The target was Protein yippee-like, from Mesangiospermae.

Target sequence: MGRLFLINLEGDFYSCKHCRTHFALEDDVISRSFICRHGMAHLFDKVVNVTFGEKEERMMLSGLKTVVDIFCVACGSILGWRYEVVHEQNQKYKEGKFILEMFKVLGPADNLFLAVQEALAAGSDADD

Starting minibinder sequence: QPDEEDEIEFGEITTAEQNEQVLELFEELLAEMVSPGYESQRRAHDIESAEVLIKFLEGAQANPNSTAEQKPRIAELKAKYEALLAELLQ

The two are predicted to dock like this:
């Protein structure tokens, strides 16, 4: 077996709440206007550092979909899904795209806040 | 615990049946968020969720397919989410 290789994203990114693995860039958000069963979700053009579950048909509020669940490659946390088949013609833009559920990830603001707090703690410890 | 995934984008709510399903979802989410045992994972996330849900409820108020029975539920639910948002912003 090979070593786990993680892609490191630069810029404004979304990451795993549990292990900080990077998943997606803010620039790749297609829509922020998704609501799922337990809260907000965003639709992304590209997601990295995930593994995929089996194809499943699901009858969603938006209609019938074929999806695969996506999981953090490092810690196995379930994150959302990728659309494999979308039957509604006005929703075809979703095919091949990714849903991340926002309460399962750290967003760019969270990561910036954490980075600033870490920098302040390091600067405070090294106070001139 | 294989919960069905549900999703809808804001502009896809068009029928009274979709309104009903979405209202049930929002009522369940609100009940969870105000329950005594609810542990917020992050205040910023809860604020954003409330703001988005209020926006969906505003859209539902304007939807010509909302039924006479749904209209007072929409108004009441929106007011409850507005109260929650006000609490979260303090």
């Amino acid at each position: 077996m090979g070593r786990l290789f993680l892609i490191n994203l630069e810029g404004d990114f979304y990451s795993c709440k549990h292990c900080r693995t990077h998943f997606a860039l803010e620039d790749d958000v297609i829509s922020r206007s998704f609501i799922c069963r337990h809260g907000m979700a965003h639709l992304f053009d590209k997601v990295v550092n995930v593994t995929f579950g089996e194809k499943e048909e699901r009858m969603m509020l938006s209609g019938l979909k074929t999806v695969v669940d996506i999981f953090c490659v490092a810690c196995g946390s379930i994150l959302g899904w990728r659309y494999e088949v979308v039957h509604e013609q006005n929703q075809k833009y979703k095919e091949g795209k990714f849903i991340l559920e926002m309460f399962k990830v750290l967003g760019p603001a969270d990561n910036l806040f954490l980075a600033v707090q870490e920098a302040l703690a390091a600067g405070s410890d090294a106070d001139d | 615990q294989p919960d069905e995934e549900d999703e809808i984008e804001f502009g896809e709510i068009t029928t009274a049946e979709q309104n009903e399903q979405v209202l049930e979802l929002f009522e369940e989410l609100l009940a969870e968020m105000v329950s005594p045992g609810y542990e917020s994972q992050r205040r910023a996330h809860d604020i954003e969720s409330a703001e988005v849900l209020i926006k969906f409820l505003e859209g539902a108020q304007a939807n010509p397919n909302s039924t006479a029975e749904q209209k007072p539920r929409i108004a009441e639910l929106k007011a409850k989410y507005e109260a929650l948002l006000a609490e979260l912003l303090q």

All structures, and all judgments of whether a replacement strengthened, weakened or preserved binding, were computed rather than measured.

## Step 1: Asp6Asn/Gln21Lys/Phe56Tyr

Asp6, in the binder's strand, shared a backbone hydrogen bond with target Arg37 and, like Gln21 in helix 1, touched target Leu61. Binder Phe56, in helix 2, had no steady contact. The replacements were predicted to destabilize the complex and were dropped. The variant could not be placed reliably on the target, leaving the cause unresolved.

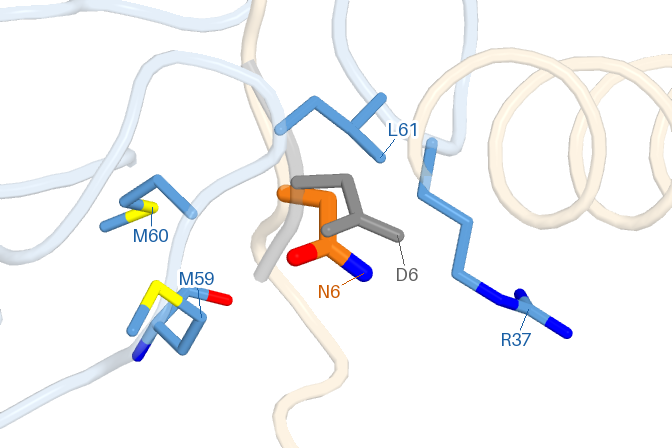
Asp6Asn, with the old side chain gray, the new one orange, and target Arg37, Met59, Met60 and Leu61 blue. Each close-up shows one of several predicted models, with close polar atoms joined by dashes; the discussion ignores those that don't recur across predictions.

## Step 2: Leu29Asn

Binder Leu29, in helix 1, only grazed target His38 and Gly39. With asparagine there, predicted affinity fell, so leucine stayed. No dependable binding mode emerged. Such marginal contacts hardly explained the loss; asparagine, which is polar and suits helices poorly, may have unsettled the binder itself.

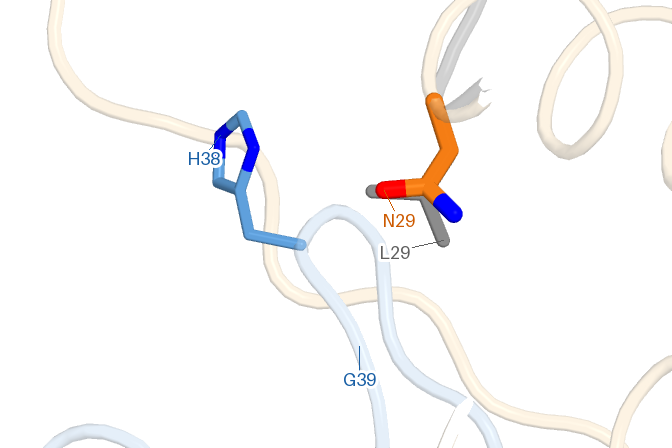
Leu29Asn, superposed beside target His38 and Gly39.

## Step 3: Asp3Val

Asp3, in the binder's N-terminal loop, lightly brushed target His38. Asp3Val probably improved binding, according to the prediction, and was carried forward. Valine lay against target Met60 and Leu61, while binder Glu4 gained backbone pairing with target Met59. A nonpolar side chain likely suited this hydrophobic loop better than a carboxylate, outweighing hydrogen bonds lost by binder Glu9.

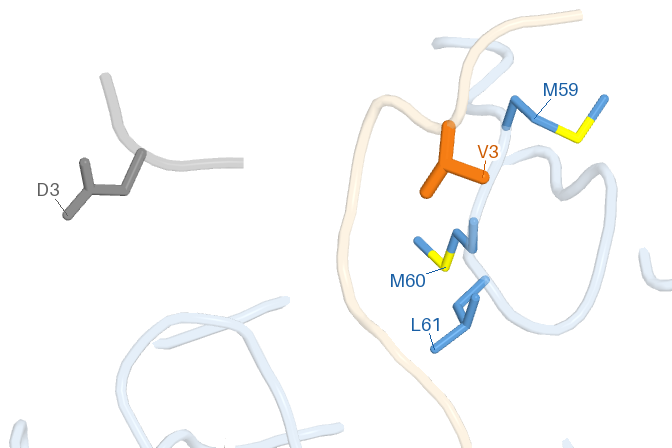
Asp3Val, superposed beside target Met59, Met60 and Leu61.

## Step 4: Asp6Leu/Phe26Tyr/Val52Met

Binder Asp6 formed a salt bridge with target Arg37, Phe26 in helix 1 rested on target Ile35, and Val52 in helix 2 skimmed target Arg32, Ser33 and Met40. The computed verdict on the replacements was severe impairment, and none was kept. Without a credible model of the complex, the damage could not be assigned to any one of them.

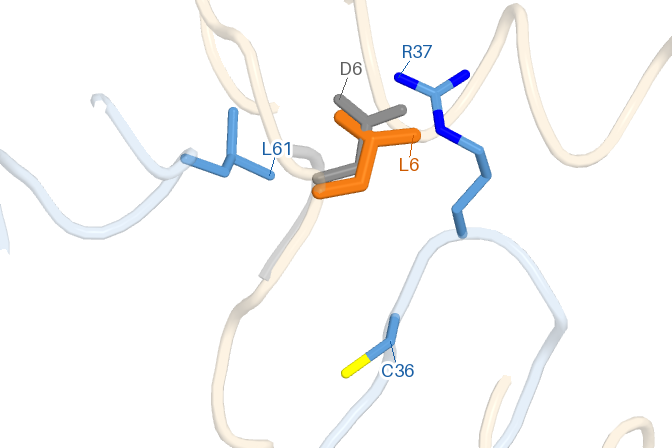
Asp6Leu with target Cys36, Arg37 and Leu61.

## Step 5: Leu25Trp

Binder Leu25, in helix 1, contacted target Ile35 and Arg37. Leu25Trp left the predicted stability of the complex about unchanged and was not adopted. The larger ring additionally reached target Cys36 and Leu61, but binder Val3 lost its hydrophobic contacts, so gains and losses may have cancelled.

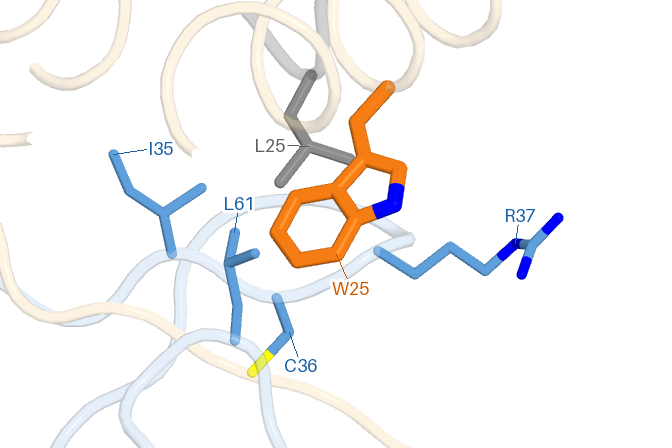
Leu25Trp with target Ile35, Cys36, Arg37 and Leu61.

## Step 6: Asp6Ile

In the best design so far, binder Asp6 still paired its charge with target Arg37. When the binder carried Asp6Ile, its predicted affinity rose sharply, and the replacement was kept. Isoleucine traded the salt bridge for packing against target Ile35 and Cys36, and binder Glu5 gained a salt bridge with target Arg58. A hydrophobic, β-branched residue plausibly both covered the target's strand and steadied the binder's own. Leucine lacks that branching, but had been tested only alongside other replacements.

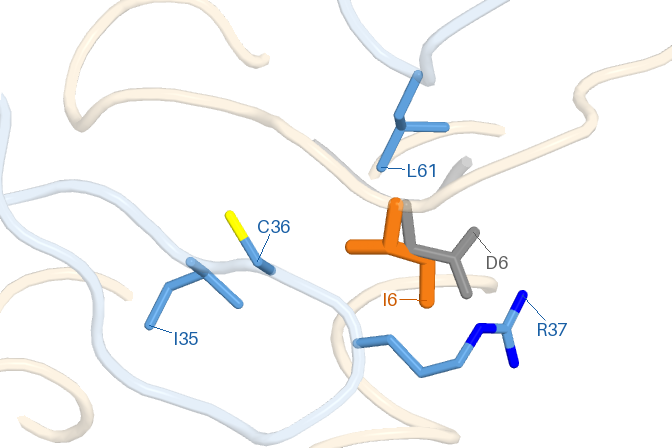
Asp6Ile with target Ile35, Cys36, Arg37 and Leu61.

## Step 7: Glu4Gln/Leu25Asp/Arg42Met

Binder Glu4 bonded to the backbone of target Met59, and Leu25 just reached target Ile35 through Arg37. Arg42, in a binder loop, hydrogen-bonded to the backbones of target Met102 and Val105 and formed a salt bridge with target Asp110. The combination was predicted to impair binding greatly and was discarded. Gln4 preserved its bonds and Asp25 formed a salt bridge with target Arg37, but Met42 merely grazed target Lys17. Losing the loop's polar attachment may have contributed.

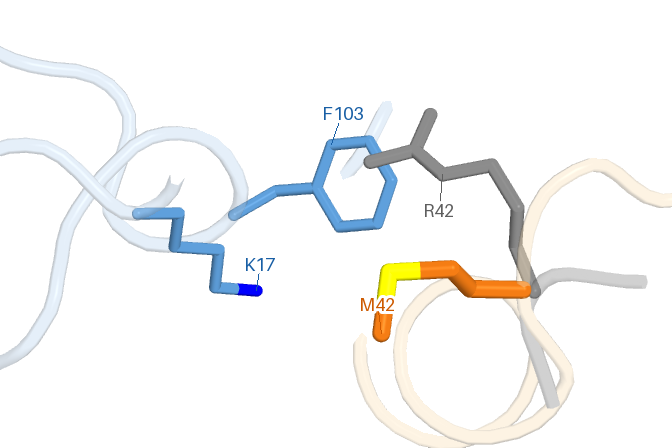
Arg42Met, superposed beside target Lys17 and Phe103.

## Step 8: Phe10Pro/Arg42Ser/Phe56His

Phe10, in a binder loop, paired through its backbone with target Ser33, and binder Phe56 touched target Ser33 and Ile35. Binder Arg42 held target Asp110 but lay near the like charge of target Lys17. With all three replaced, the computed verdict was improvement, giving a new best design so far. Pro10 rested on target Ser33, Ser42 hydrogen-bonded to target Asp110, and His56 bonded to the target's Ser33 backbone while still touching Ile35. Reduced repulsion, a stiffer loop or the histidine's bond could each have helped; none was tested alone.

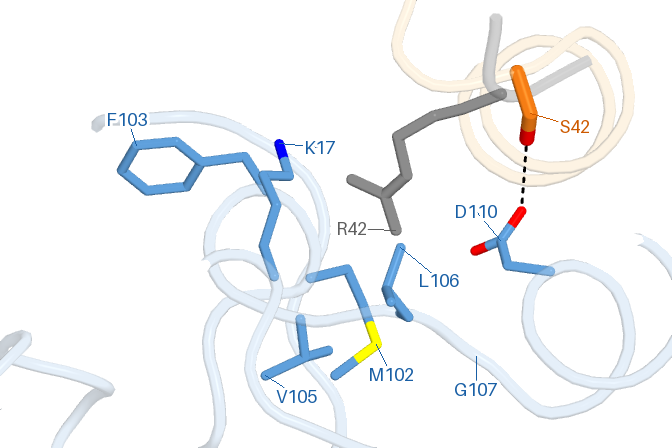
Arg42Ser with target residues including Lys17, Met102, Val105 and Asp110.

## Step 9: Gln18Ile/Ser49Leu/Leu53Tyr

Binder Gln18, in helix 1, hydrogen-bonded to the backbone of target Leu61. In helix 2, Ser49 scarcely reached target Met40 and Leu53 leaned on target Ile35. The replacements strongly destabilized the modelled complex and were rejected. No reliable placement was obtained, so a lost hydrogen bond and crowding by bulkier side chains remained conjectures.

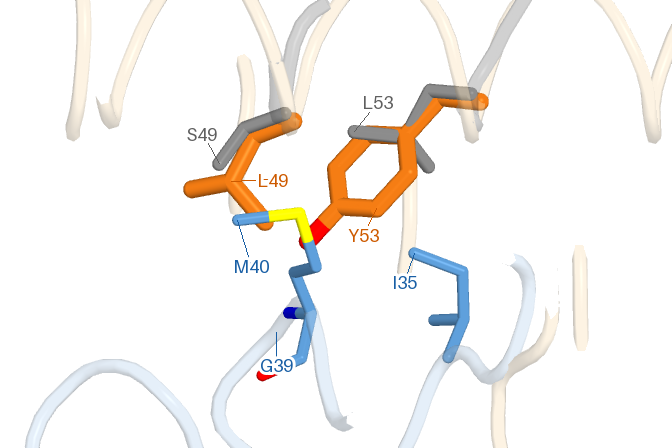
Leu53Tyr and Ser49Leu, superposed beside target Ile35, Gly39 and Met40.

## Step 10: Gln41Pro

Gln41, in a binder loop, hydrogen-bonded to target Lys17, Asp110 and the Val105 backbone. With proline there, expected affinity held steady, and glutamine was retained. Proline made only glancing contact with target Lys17, while binder Ile6 gained backbone pairing with target Arg37. The glutamine's bonds were apparently dispensable or compensated.

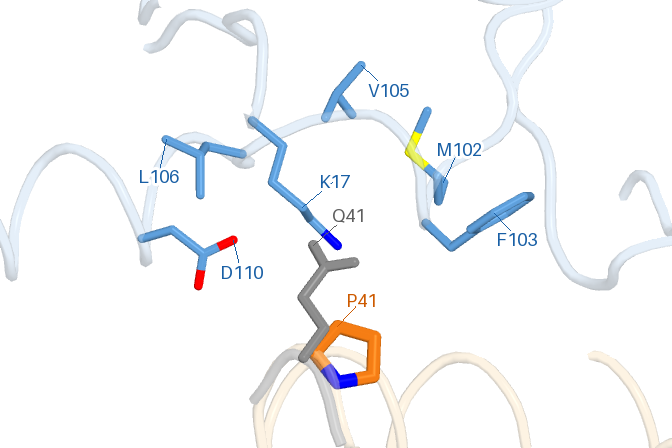
Gln41Pro with target residues including Lys17, Val105 and Asp110.

## Step 11: Pro10Leu

Binder Pro10 sat against target Ser33. Pro10Leu made little difference to predicted binding and was not carried forward. Leucine touched the same residue, suggesting that proline's rigidity was not essential here.

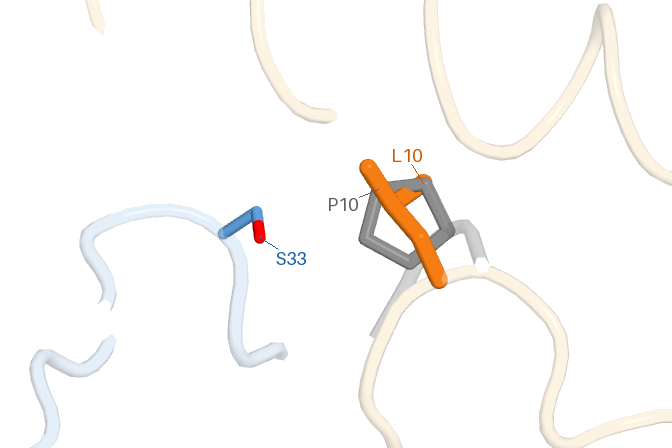
Pro10Leu with target Ser33.

## Step 12: Glu5Met

Glu5, in the binder's strand, lay against target Arg58, Met60 and Trp81, formed a salt bridge with that arginine, and paired with the target backbone at Met59 and Leu61. For Glu5Met, the computed verdict was essentially no change, so glutamate stayed. Methionine preserved everything except the salt bridge, implying that packing and backbone pairing mattered more than charge.

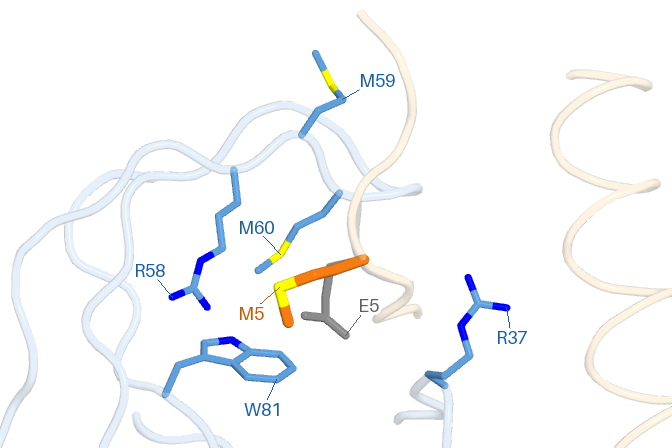
Glu5Met with target Arg37, Arg58, Met59, Met60 and Trp81.

## Step 13: Glu4Met/Leu25Tyr/His56Phe

Binder Glu4 and His56 hydrogen-bonded to the target backbone at Met59 and Ser33, respectively, and binder Leu25 touched target Arg37. The replacements were predicted to destabilize the complex severely and were dropped. Met4 lay along target Met59 through Leu61, Tyr25 touched target Ile35 and bonded to the Gly39 backbone, and Phe56 kept only target Ile35. The hydrogen bonds lost at binder positions 4 and 56 may have outweighed the additions.

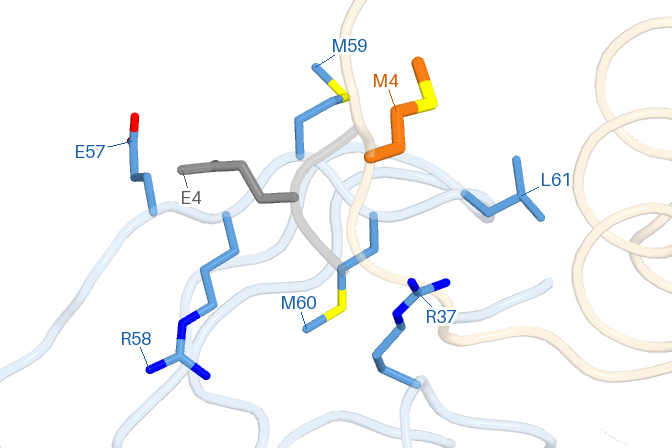
Glu4Met with target Arg37 and Glu57 through Leu61.

## Step 14: Glu5Asp/Leu25His/Phe26Leu

Binder Glu5 formed a salt bridge with target Arg58, while binder Leu25 and Phe26 contacted target Arg37 and Ile35, respectively. With these replacements, predicted affinity stayed roughly level, and the best design so far stood. Asp5 switched its salt bridge to target Arg37, His25 bonded to the target backbone at Cys36 and Arg37, and Leu26 hardly reached target Ile35. New polar contacts possibly offset reduced packing.

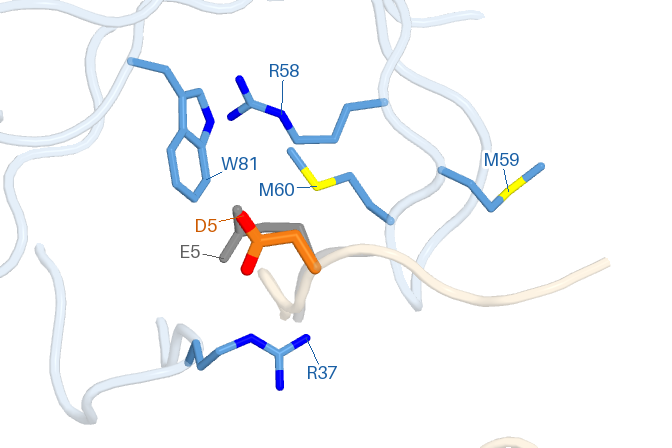
Glu5Asp with target Arg37, Arg58, Met59, Met60 and Trp81.

## Step 15: Val52Ile

Binder Val52 rested against target Ser33 and Ile35. Val52Ile probably made no difference to binding, as modelled, and valine remained. Isoleucine kept both contacts and added target Met40, so an extra carbon seemed to fit without clear benefit.

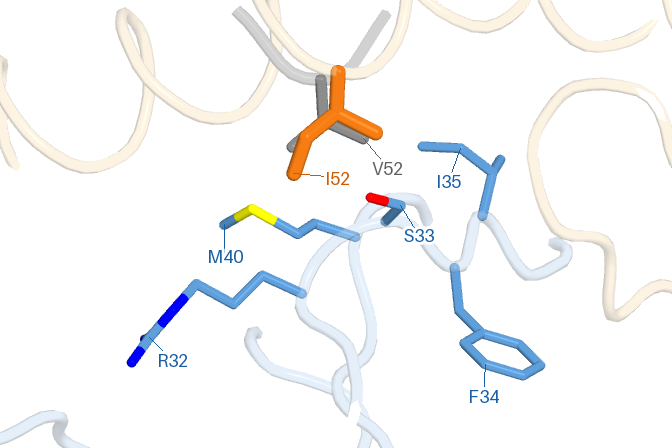
Val52Ile with target Arg32 through Ile35 and Met40.

## Step 16: Val3Tyr/Pro10Asn/Val52Arg

Binder Val3 touched target Met60 and Leu61, Pro10 met target Ser33, and Val52 met target Ser33 and Ile35. Once the replacements were introduced, the computed verdict was impairment, and they were set aside. Tyr3 added target Met59, and Asn10 paired with the backbone of target Ser33. Arg52 bonded to the backbone of target Arg32 but brought two positive charges together, a plausible penalty that was not isolated.

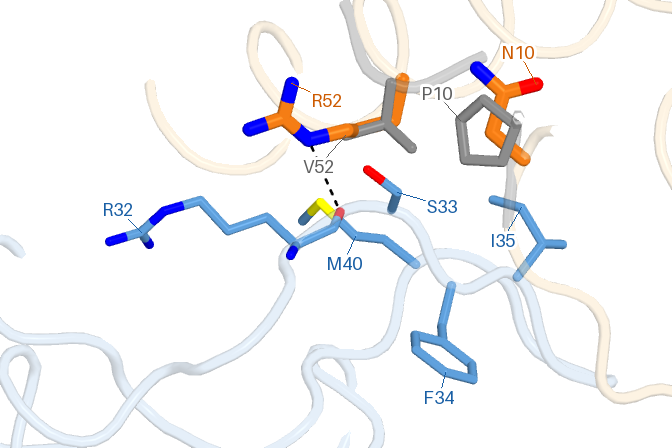
Val52Arg and Pro10Asn with target Arg32 through Ile35 and Met40.

## Step 17: Glu5Asp/Leu53Met/Lys55Glu

Binder Glu5 paired with target Arg58; in helix 2, Leu53 touched target Ile35 and Lys55 hydrogen-bonded to target Ser33. The replacements left the modelled complex about as stable and were not adopted. Asp5 again turned to target Arg37 with its backbone pairing intact, while Met53 and Glu55 reproduced their predecessors' contacts, which likely explained the tolerance.

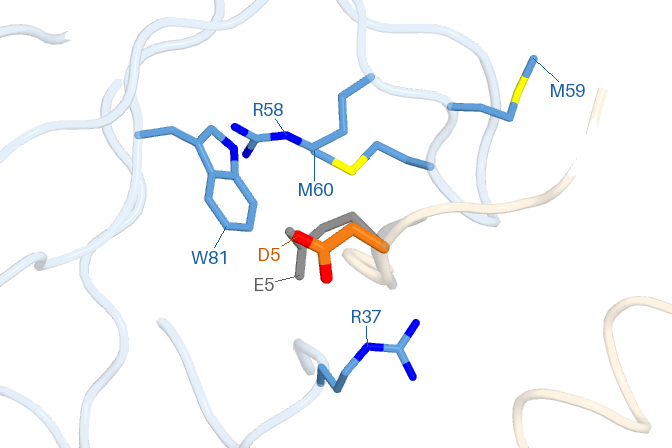
Glu5Asp beside target Arg37, Arg58, Met59, Met60 and Trp81.

## Overall best design

The design from step 8, carrying Asp3Val/Asp6Ile/Phe10Pro/Arg42Ser/Phe56His, ranked highest and was predicted to bind far better than the starting sequence.

Final sequence: QPVEEIEIEPGEITTAEQNEQVLELFEELLAEMVSPGYESQSRAHDIESAEVLIKHLEGAQANPNSTAEQKPRIAELKAKYEALLAELLQ

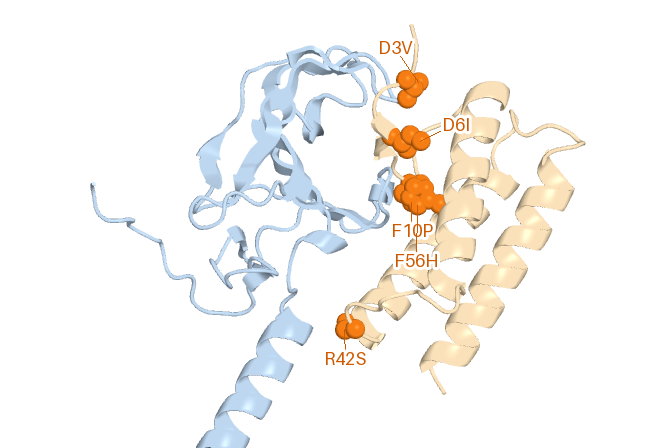
The final complex, with the target pale blue, the binder pale orange and side chains that differ from the start as orange spheres.

The predictions favored a binder whose N-terminal segment paired with the target backbone, through positions 4 and 5 at target Met59 and Leu61 and position 8 at target Ile35. Binder Glu7, never varied, engaged target Ser62, Tyr83 and Lys94. The clearest preferences were for nonpolar, β-branched residues over aspartate: isoleucine at position 6 above all, and valine at position 3, beside target Met60 and Leu61.

Evidence from combined replacements was less direct, but favored a hydrogen-bonding residue at binder position 42, facing target Asp110, and histidine at 56, facing target Ser33. Nonpolar residues at binder positions 26, 52 and 53 covered target Ile35, while positions 5, 10, 25 and 41 each tolerated a quite different side chain. The predictions disfavored asparagine at binder position 29 and, within combinations, methionine at 42, arginine at 52 near target Arg32, markedly bulkier residues at 49, 52 and 53, and loss of the hydrogen bonds from positions 4 and 56 to the target backbone.